Fitting a nanobody to a helix and loop surface of a Chitinophaga HTH domain

The chemical problem at this site was one of mixed surfaces. The target, an HTH domain-containing protein from Chitinophaga, presented hydrophobic side chains among lysines and an arginine, next to loops with accessible backbone. A binder had to cover the greasy parts without stranding polar groups away from water. All structures and binding effects described here were predicted by computation, and none was measured at the bench.

Target sequence: MHAYKVIYHLKKISQSIGRTSTGTPKELAQKLNICERQVHRYIQLLKRLGSPIDYCRKRKSYYYKIKGHFSAEFTPFEEENTH

Starting nanobody: QVQLQESGGGLVQAGGSLRLSCAASERIPLAYTMGWFRQGPGKEREFAAAIQLLLGFTYYADSVKGRFTISRDNDKNTVYLQMNSLKPDDTAVYYCAAVAPAGYEAILLPEGYGYWGQGTQVTVSS

Co-folded model of the target and the binder:
């Protein structure tokens, strides 16, 4: 497994969480063409990196649960085109 | 050992802008978060802003949200704090700090940060 693939999925998931539009874990897995177990692993990684994530059954989405001190403004992971 | 060095502090009139920089002496692992704390006269050191180096998540205290912008340049081992619309209440020593992977609440508290700069004075006159 390559690190760029993990970073790609973390970025996609975090963007969807910011819009409160992930769907259920099963739906998110289908959108990303990965299994549900991998979705749970990515959510745990995001939490370990400081993201205040919870899940809302009513909205069928993950969301950021703390708004006062956390800005959900997501800067693109890499805006620079040089490697 | 990693050393953090702040620059860009100074004297500015209210309504003005400053850009702080914090350079690390060597590469900081991208799983880390880097941030800024500030200590005003007679006050405790308080959280201002932070950025997670890998994914770019940003964190702001309510008192600076909308006026301050944190950013990073991982190739230069540097984080920046753009401070706009400065007020006299923003007068403080600003400290750069870095913390290993931590939950949201720990990022807002100085106790978990393992690396600190020496601080740079920002003075905002009325």

Residues are numbered sequentially along each chain, not by an antibody scheme. Each variant was made from the best design so far, the incumbent, and compared with it.

The first replacement, phenylalanine 57 to proline in the binder's CDR2, was computed to be strongly unfavorable. The phenyl ring had rested against target Ser14, Leu46, Ser51, Phe70 and Phe74, and without it no reliable complex emerged. Proline probably could not fill that space, and it also restricts the backbone.

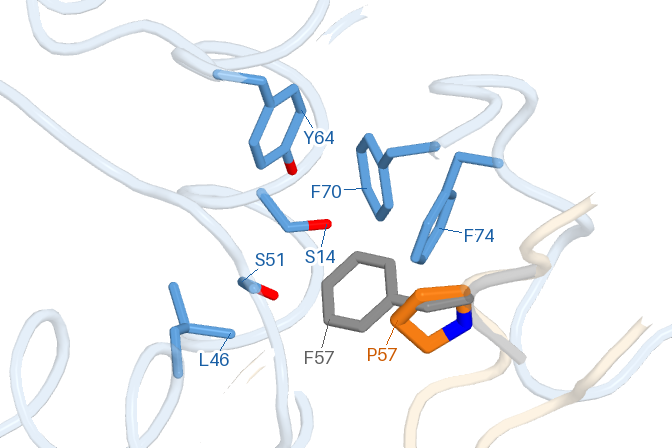
Phenylalanine 57 to proline, laid onto the earlier pose near target Leu46, Phe70 and Phe74, with the old side chain gray, the new one orange and target residues blue. The close-ups each come from a single predicted structure, whose polar contacts are dashed; only those that persist from model to model count as bonds in the text.

Tyrosine 59 to aspartate in CDR2, with tyrosine 104 to arginine in CDR3, was also computed to be very unfavorable, leaving the binding mode uncertain. Tyr59 had hydrogen-bonded to the backbone of target Gly50 and leaned on Phe70. Tyr104 had covered target Pro52, His69 and Phe70, bonding to the backbone of the latter two. Either loss could have been responsible.

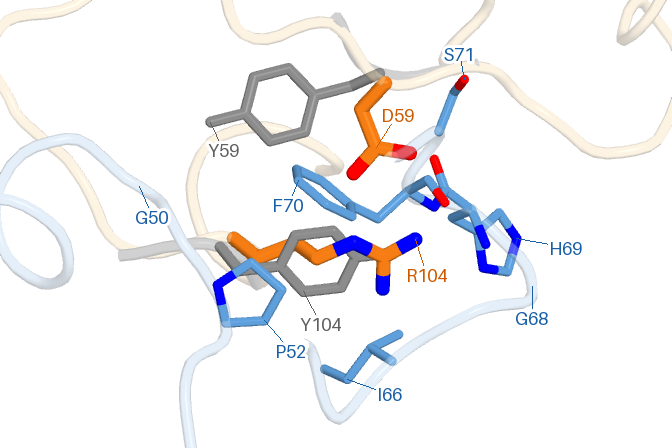
Tyrosine 59 to aspartate and tyrosine 104 to arginine, overlaid on the earlier pose by target Gly50, His69 and Phe70.

On its own, tyrosine 59 to glutamate gave a large unfavorable computed change and no trustworthy pose. A carboxylate cannot donate a hydrogen bond to a backbone carbonyl and is a poor neighbor for target Phe70, so glutamate likely failed at both of the tyrosine's jobs.

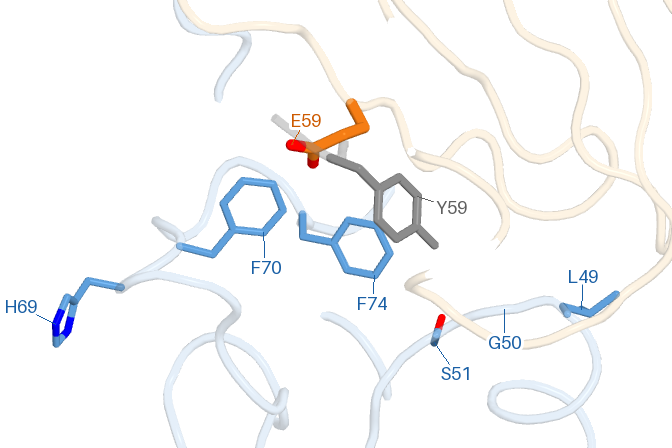
Tyrosine 59 to glutamate, with target Gly50 and Phe70.

Phenylalanine 57 to leucine was computed to be unfavorable, though less severely than proline. Its placement was again uncertain. Leucine kept the hydrophobic character, which suggested that the space between target Leu46 and Phe70 also called for a broad, flat ring.

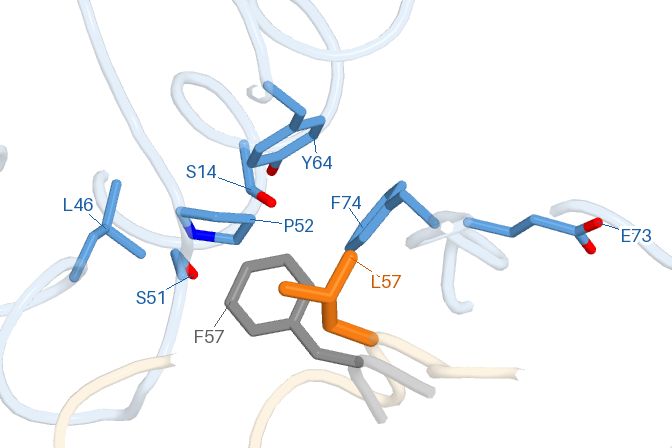
Phenylalanine 57 to leucine, near target Ser14, Leu46 and Phe74.

The next variant combined tyrosine 59 to glycine with tyrosine 104 to lysine, and was computed to be highly unfavorable. Both rings that had met target Phe70 were gone, and no dependable pose remained. The lysine's own effect could not be separated out.

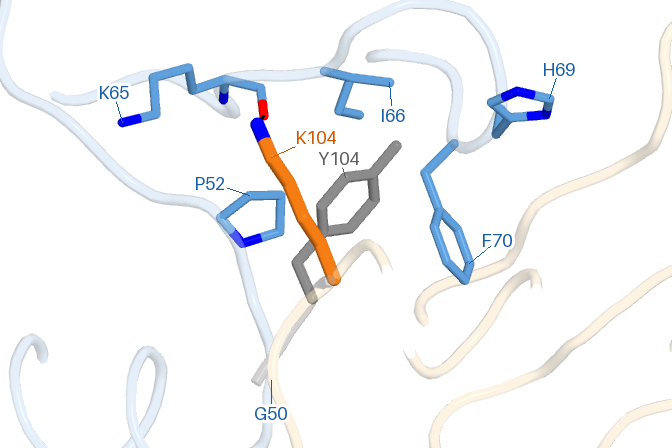
Tyrosine 104 to lysine, beside target Pro52, His69 and Phe70.

For glutamine 52 to tyrosine, in CDR2, the computed effect was sharply unfavorable. The glutamine had lain against target Leu49, and a rigid ring may have been too bulky there, although the model was too uncertain to show a clash.

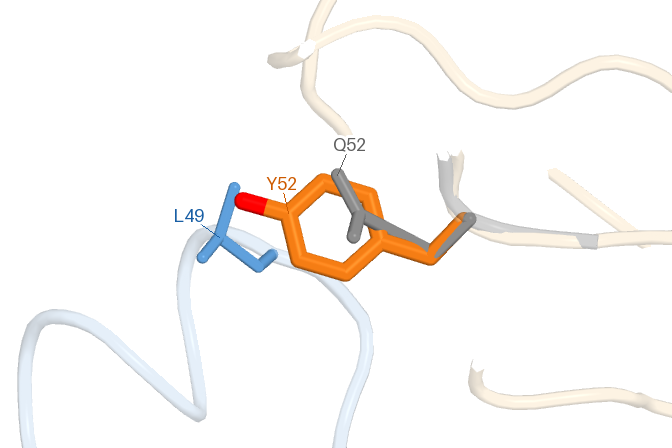
Glutamine 52 to tyrosine, placed on the earlier pose next to target Leu49.

Phenylalanine 57 to arginine was computed to be very unfavorable and yielded no convincing complex. Arginine has a flat end, but burying its charge among target Leu46, Phe70 and Phe74 would presumably have been costly.

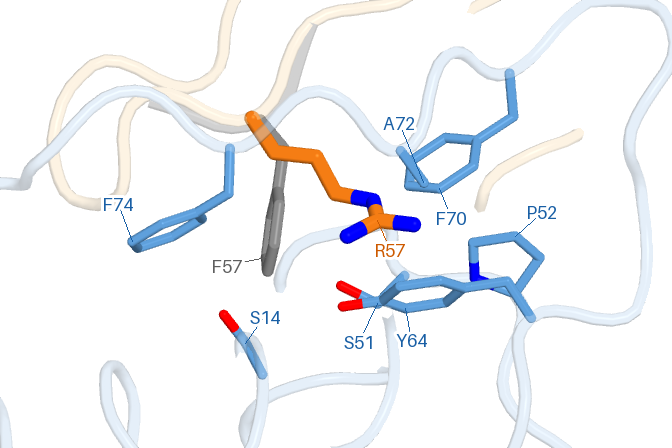
Phenylalanine 57 to arginine, overlaid on the earlier pose among target Ser14, Phe70 and Phe74.

Leucine 55 to lysine in CDR2, paired with phenylalanine 57 to valine, was likewise computed to be strongly unfavorable, with no settled pose. Leu55 had touched target Leu10 and Leu49, so the pair put a charge by a hydrophobic patch while shrinking the side chain at 57. The starting design was still the incumbent.

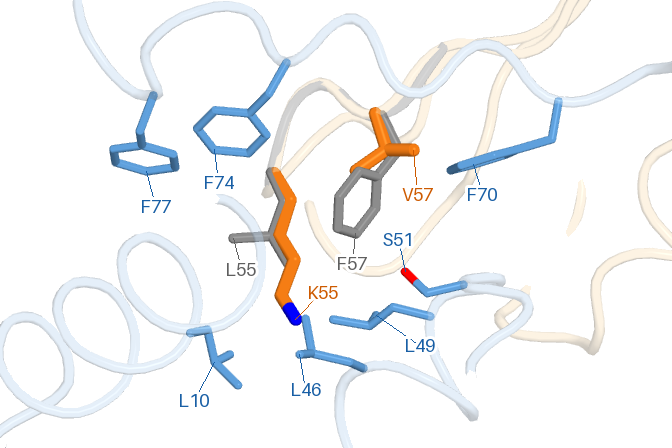
Leucine 55 to lysine and phenylalanine 57 to valine, set on the earlier pose near target Leu10, Leu49 and Phe70.

Phenylalanine 57 to tryptophan, together with glutamate 105 to aspartate in CDR3, was computed to be favorable, and both were carried forward. The indole kept contact with target Leu46, Ser51 and Phe74, reached Leu49 and Gly50, and made a hydrogen bond to Ser14 that a phenyl ring could not. Whereas Glu105 had lacked a steady partner, the shorter Asp105 formed a salt bridge with target Lys67. Binder Ala102 also gained a backbone hydrogen bond with target Arg48, while binder Gln52 and Leu55 lost their packing. Both replacements made chemical sense, but neither was tested alone.

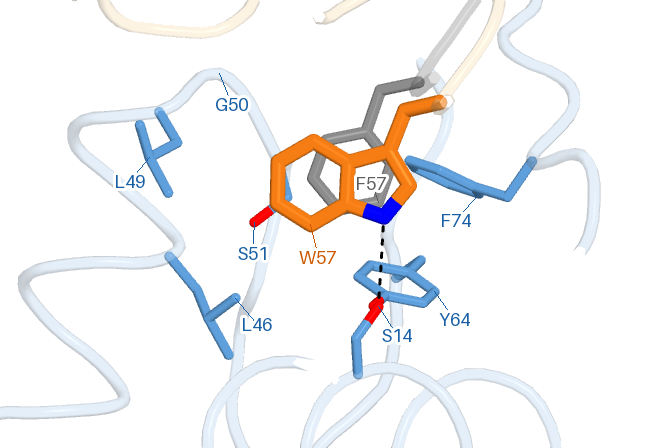
Phenylalanine 57 to tryptophan, with target Ser14, Leu46, Leu49 and Phe74.

Leucine 55 to methionine, with valine 99 to isoleucine in CDR3, was computed to be favorable and became the incumbent. Leu55 had by then only grazed the target, whereas the longer, flexible methionine settled against target Leu10 and Lys11. Position 99 had no steady target contact before or after. The methionine was the visible explanation, but an indirect contribution from the isoleucine remained possible.

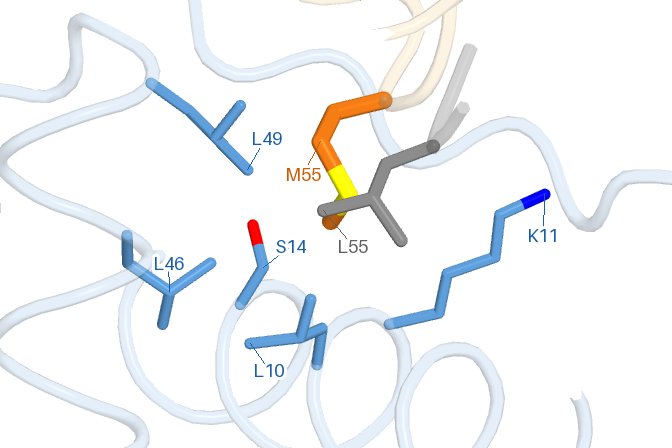
Leucine 55 to methionine, against target Leu10 and Lys11.

Changing methionine 55 to aspartate was computed to be heavily unfavorable, and the pose became unreliable. Target Lys11 might have seemed a partner for an acid, but a lysine also offers a hydrocarbon stem. That stem and Leu10 apparently made a surface better suited to a nonpolar side chain.

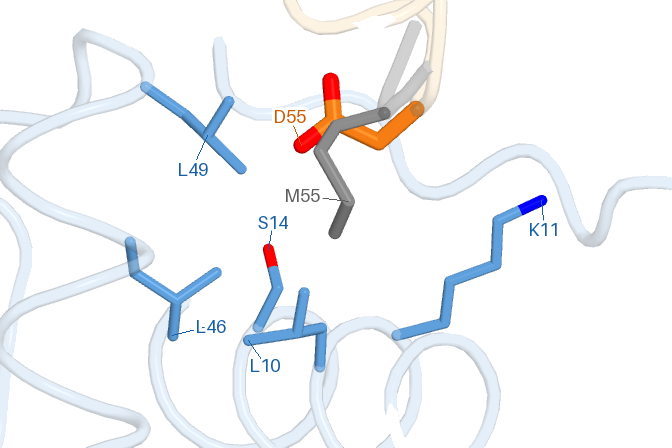
Methionine 55 to aspartate, laid onto the earlier pose by target Leu10 and Lys11.

A variant carrying threonine 33 to histidine in CDR1 and leucine 54 to tyrosine in CDR2 was computed to be far less favorable than the incumbent. Yet His33 hydrogen-bonded to the backbone of target Leu49, a residue the threonine had only brushed, and Tyr54 kept the leucine's contact with target Ile7. The contacts did not explain the result.

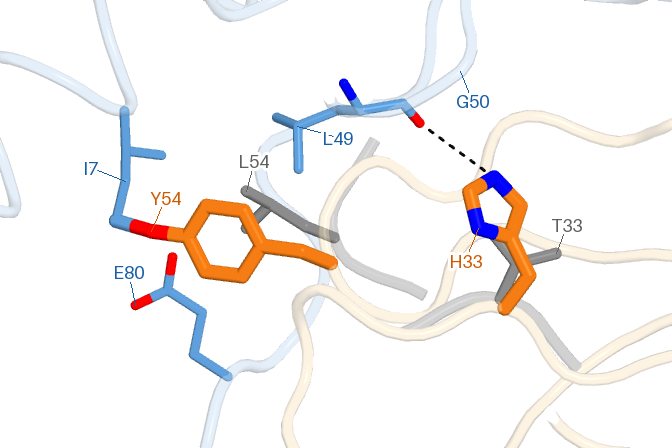
Threonine 33 to histidine and leucine 54 to tyrosine, with target Ile7 and Leu49.

Tyrosine 104 to proline was computed to be unfavorable. In the incumbent the tyrosine lay on target Pro52 and Phe70, while proline kept Pro52 and met Gly50 and Ser51 instead of Phe70. The shorter reach or the stiffer backbone may have been the cost.

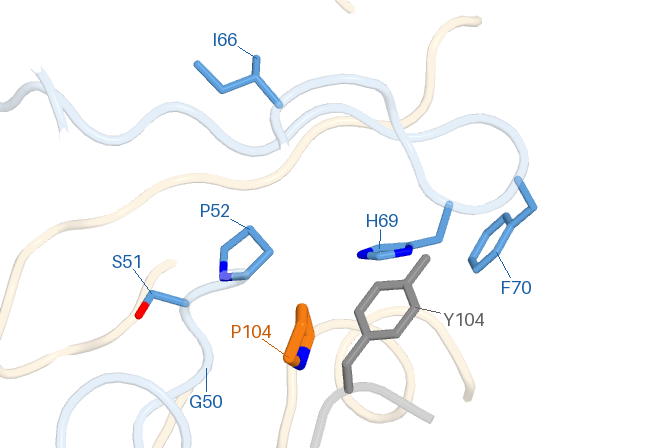
Tyrosine 104 to proline, near target Gly50, Pro52 and Phe70.

With leucine 54 to tryptophan and tyrosine 59 to asparagine, the computed change was strongly unfavorable. Trp54 added target Leu49 to the Ile7 contact, but Asn59 touched only Phe74, giving up the Gly50 hydrogen bond and the packing on Gly50 and Phe70. Binder Trp57 also left Gly50, while binder Leu108 picked up Phe70. Losing Tyr59 was a plausible cause, given the glutamate variant, though Trp54 may have shared the blame.

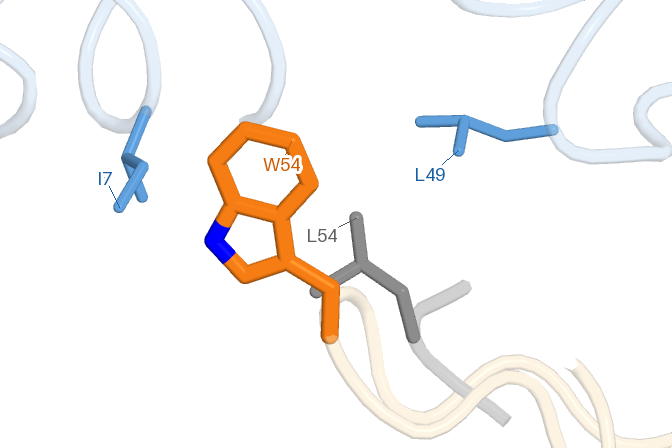
Leucine 54 to tryptophan, beside target Ile7 and Leu49.

Glutamine 52 to leucine plus glycine 103 to arginine, in CDR3, was computed to be very unfavorable and gave no credible pose. Gln52 had been skimming target Leu49, and Gly103 target Lys47, Arg48 and Gly50. An arginine there might have crowded the loop or been repelled by those basic residues, but the leucine's part was unknown.

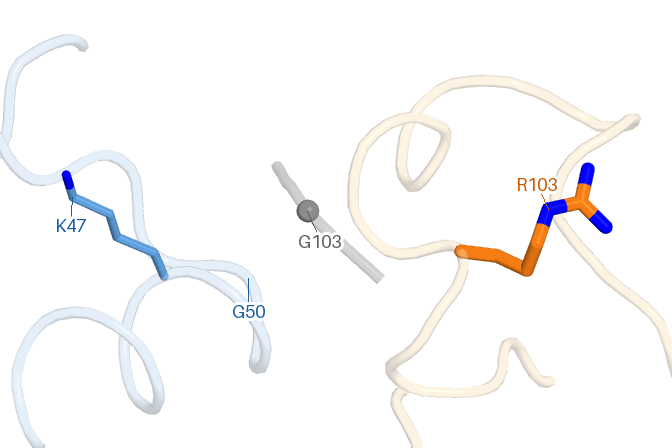
Glycine 103 to arginine, overlaid on the earlier pose near target Lys47 and Gly50.

The single replacement isoleucine 107 to threonine, in CDR3, was computed to be favorable and was kept. Isoleucine had pressed on target Gly50, which threonine scarcely reached. Binder Ala102 lost a backbone hydrogen bond with Gly50, but binder Pro101 and Gly103 gained backbone hydrogen bonds to target Arg48, and binder Gln52 returned to Leu49. The smaller side chain seemed to let the loop reseat itself.

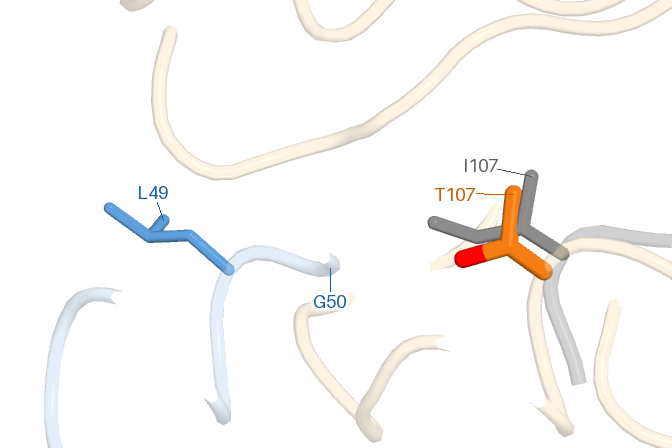
Isoleucine 107 to threonine, by target Leu49 and Gly50.

Leucine 54 to threonine with tyrosine 104 to histidine was computed to be markedly unfavorable. Thr54 lost target Ile7 and only brushed Lys11. His104 kept the tyrosine's current contacts with target Pro52 and Lys67 and added Phe70, while binder Tyr59 lost its packing on Gly50. Uncovering Ile7 may have mattered, but neither replacement was isolated.

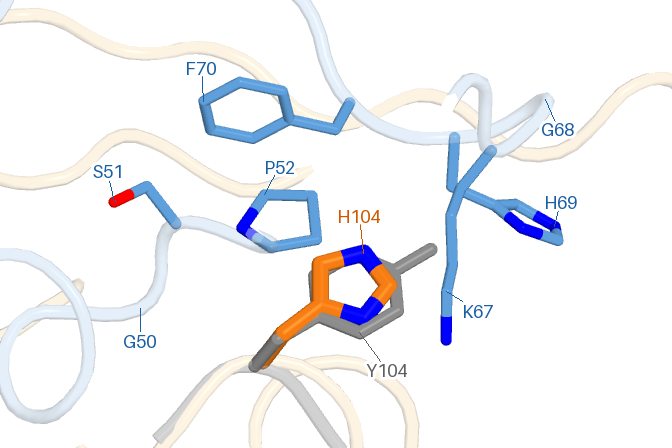
Tyrosine 104 to histidine, with target Pro52, Lys67 and Phe70.

The best design overall was therefore the Thr107 variant, which also carried Met55, Trp57, Ile99 and Asp105. It was computed to be far more favorable than the start, with a confidently predicted interface.

Final nanobody: QVQLQESGGGLVQAGGSLRLSCAASERIPLAYTMGWFRQGPGKEREFAAAIQLLMGWTYYADSVKGRFTISRDNDKNTVYLQMNSLKPDDTAVYYCAAIAPAGYDATLLPEGYGYWGQGTQVTVSS

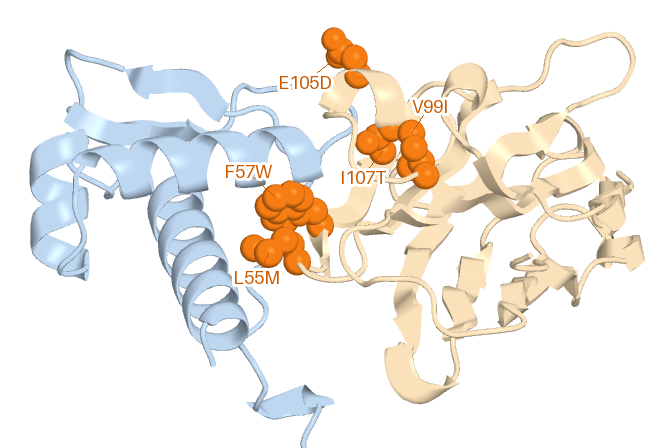
The final complex, with the target pale blue, the binder pale orange and side chains that differ from the start as orange spheres.

Taken together, the predictions favored a CDR2 with a large aromatic at 57, between target Leu46 and Phe70, and in the best design this was a tryptophan bonded to Ser14. They favored tyrosine at 59 for target Gly50 and Phe70, a flexible nonpolar residue at 55 for Leu10 and Lys11, and keeping Leu54 on Ile7 and Gln52 on Leu49. In CDR3 they favored tyrosine at 104 over target Pro52, aspartate at 105 facing Lys67, and the smaller threonine at 107, with the backbone of residues 101 to 103 bonded to Arg48. Backbone bonds from binder Thr58 and Tyr60 to target Ser71 and His69 secured the other loop. The changes to avoid, by these predictions, were charges at 55, 57 or 59, smaller side chains at 57 or 59, proline at 104 and a bulky ring at 52.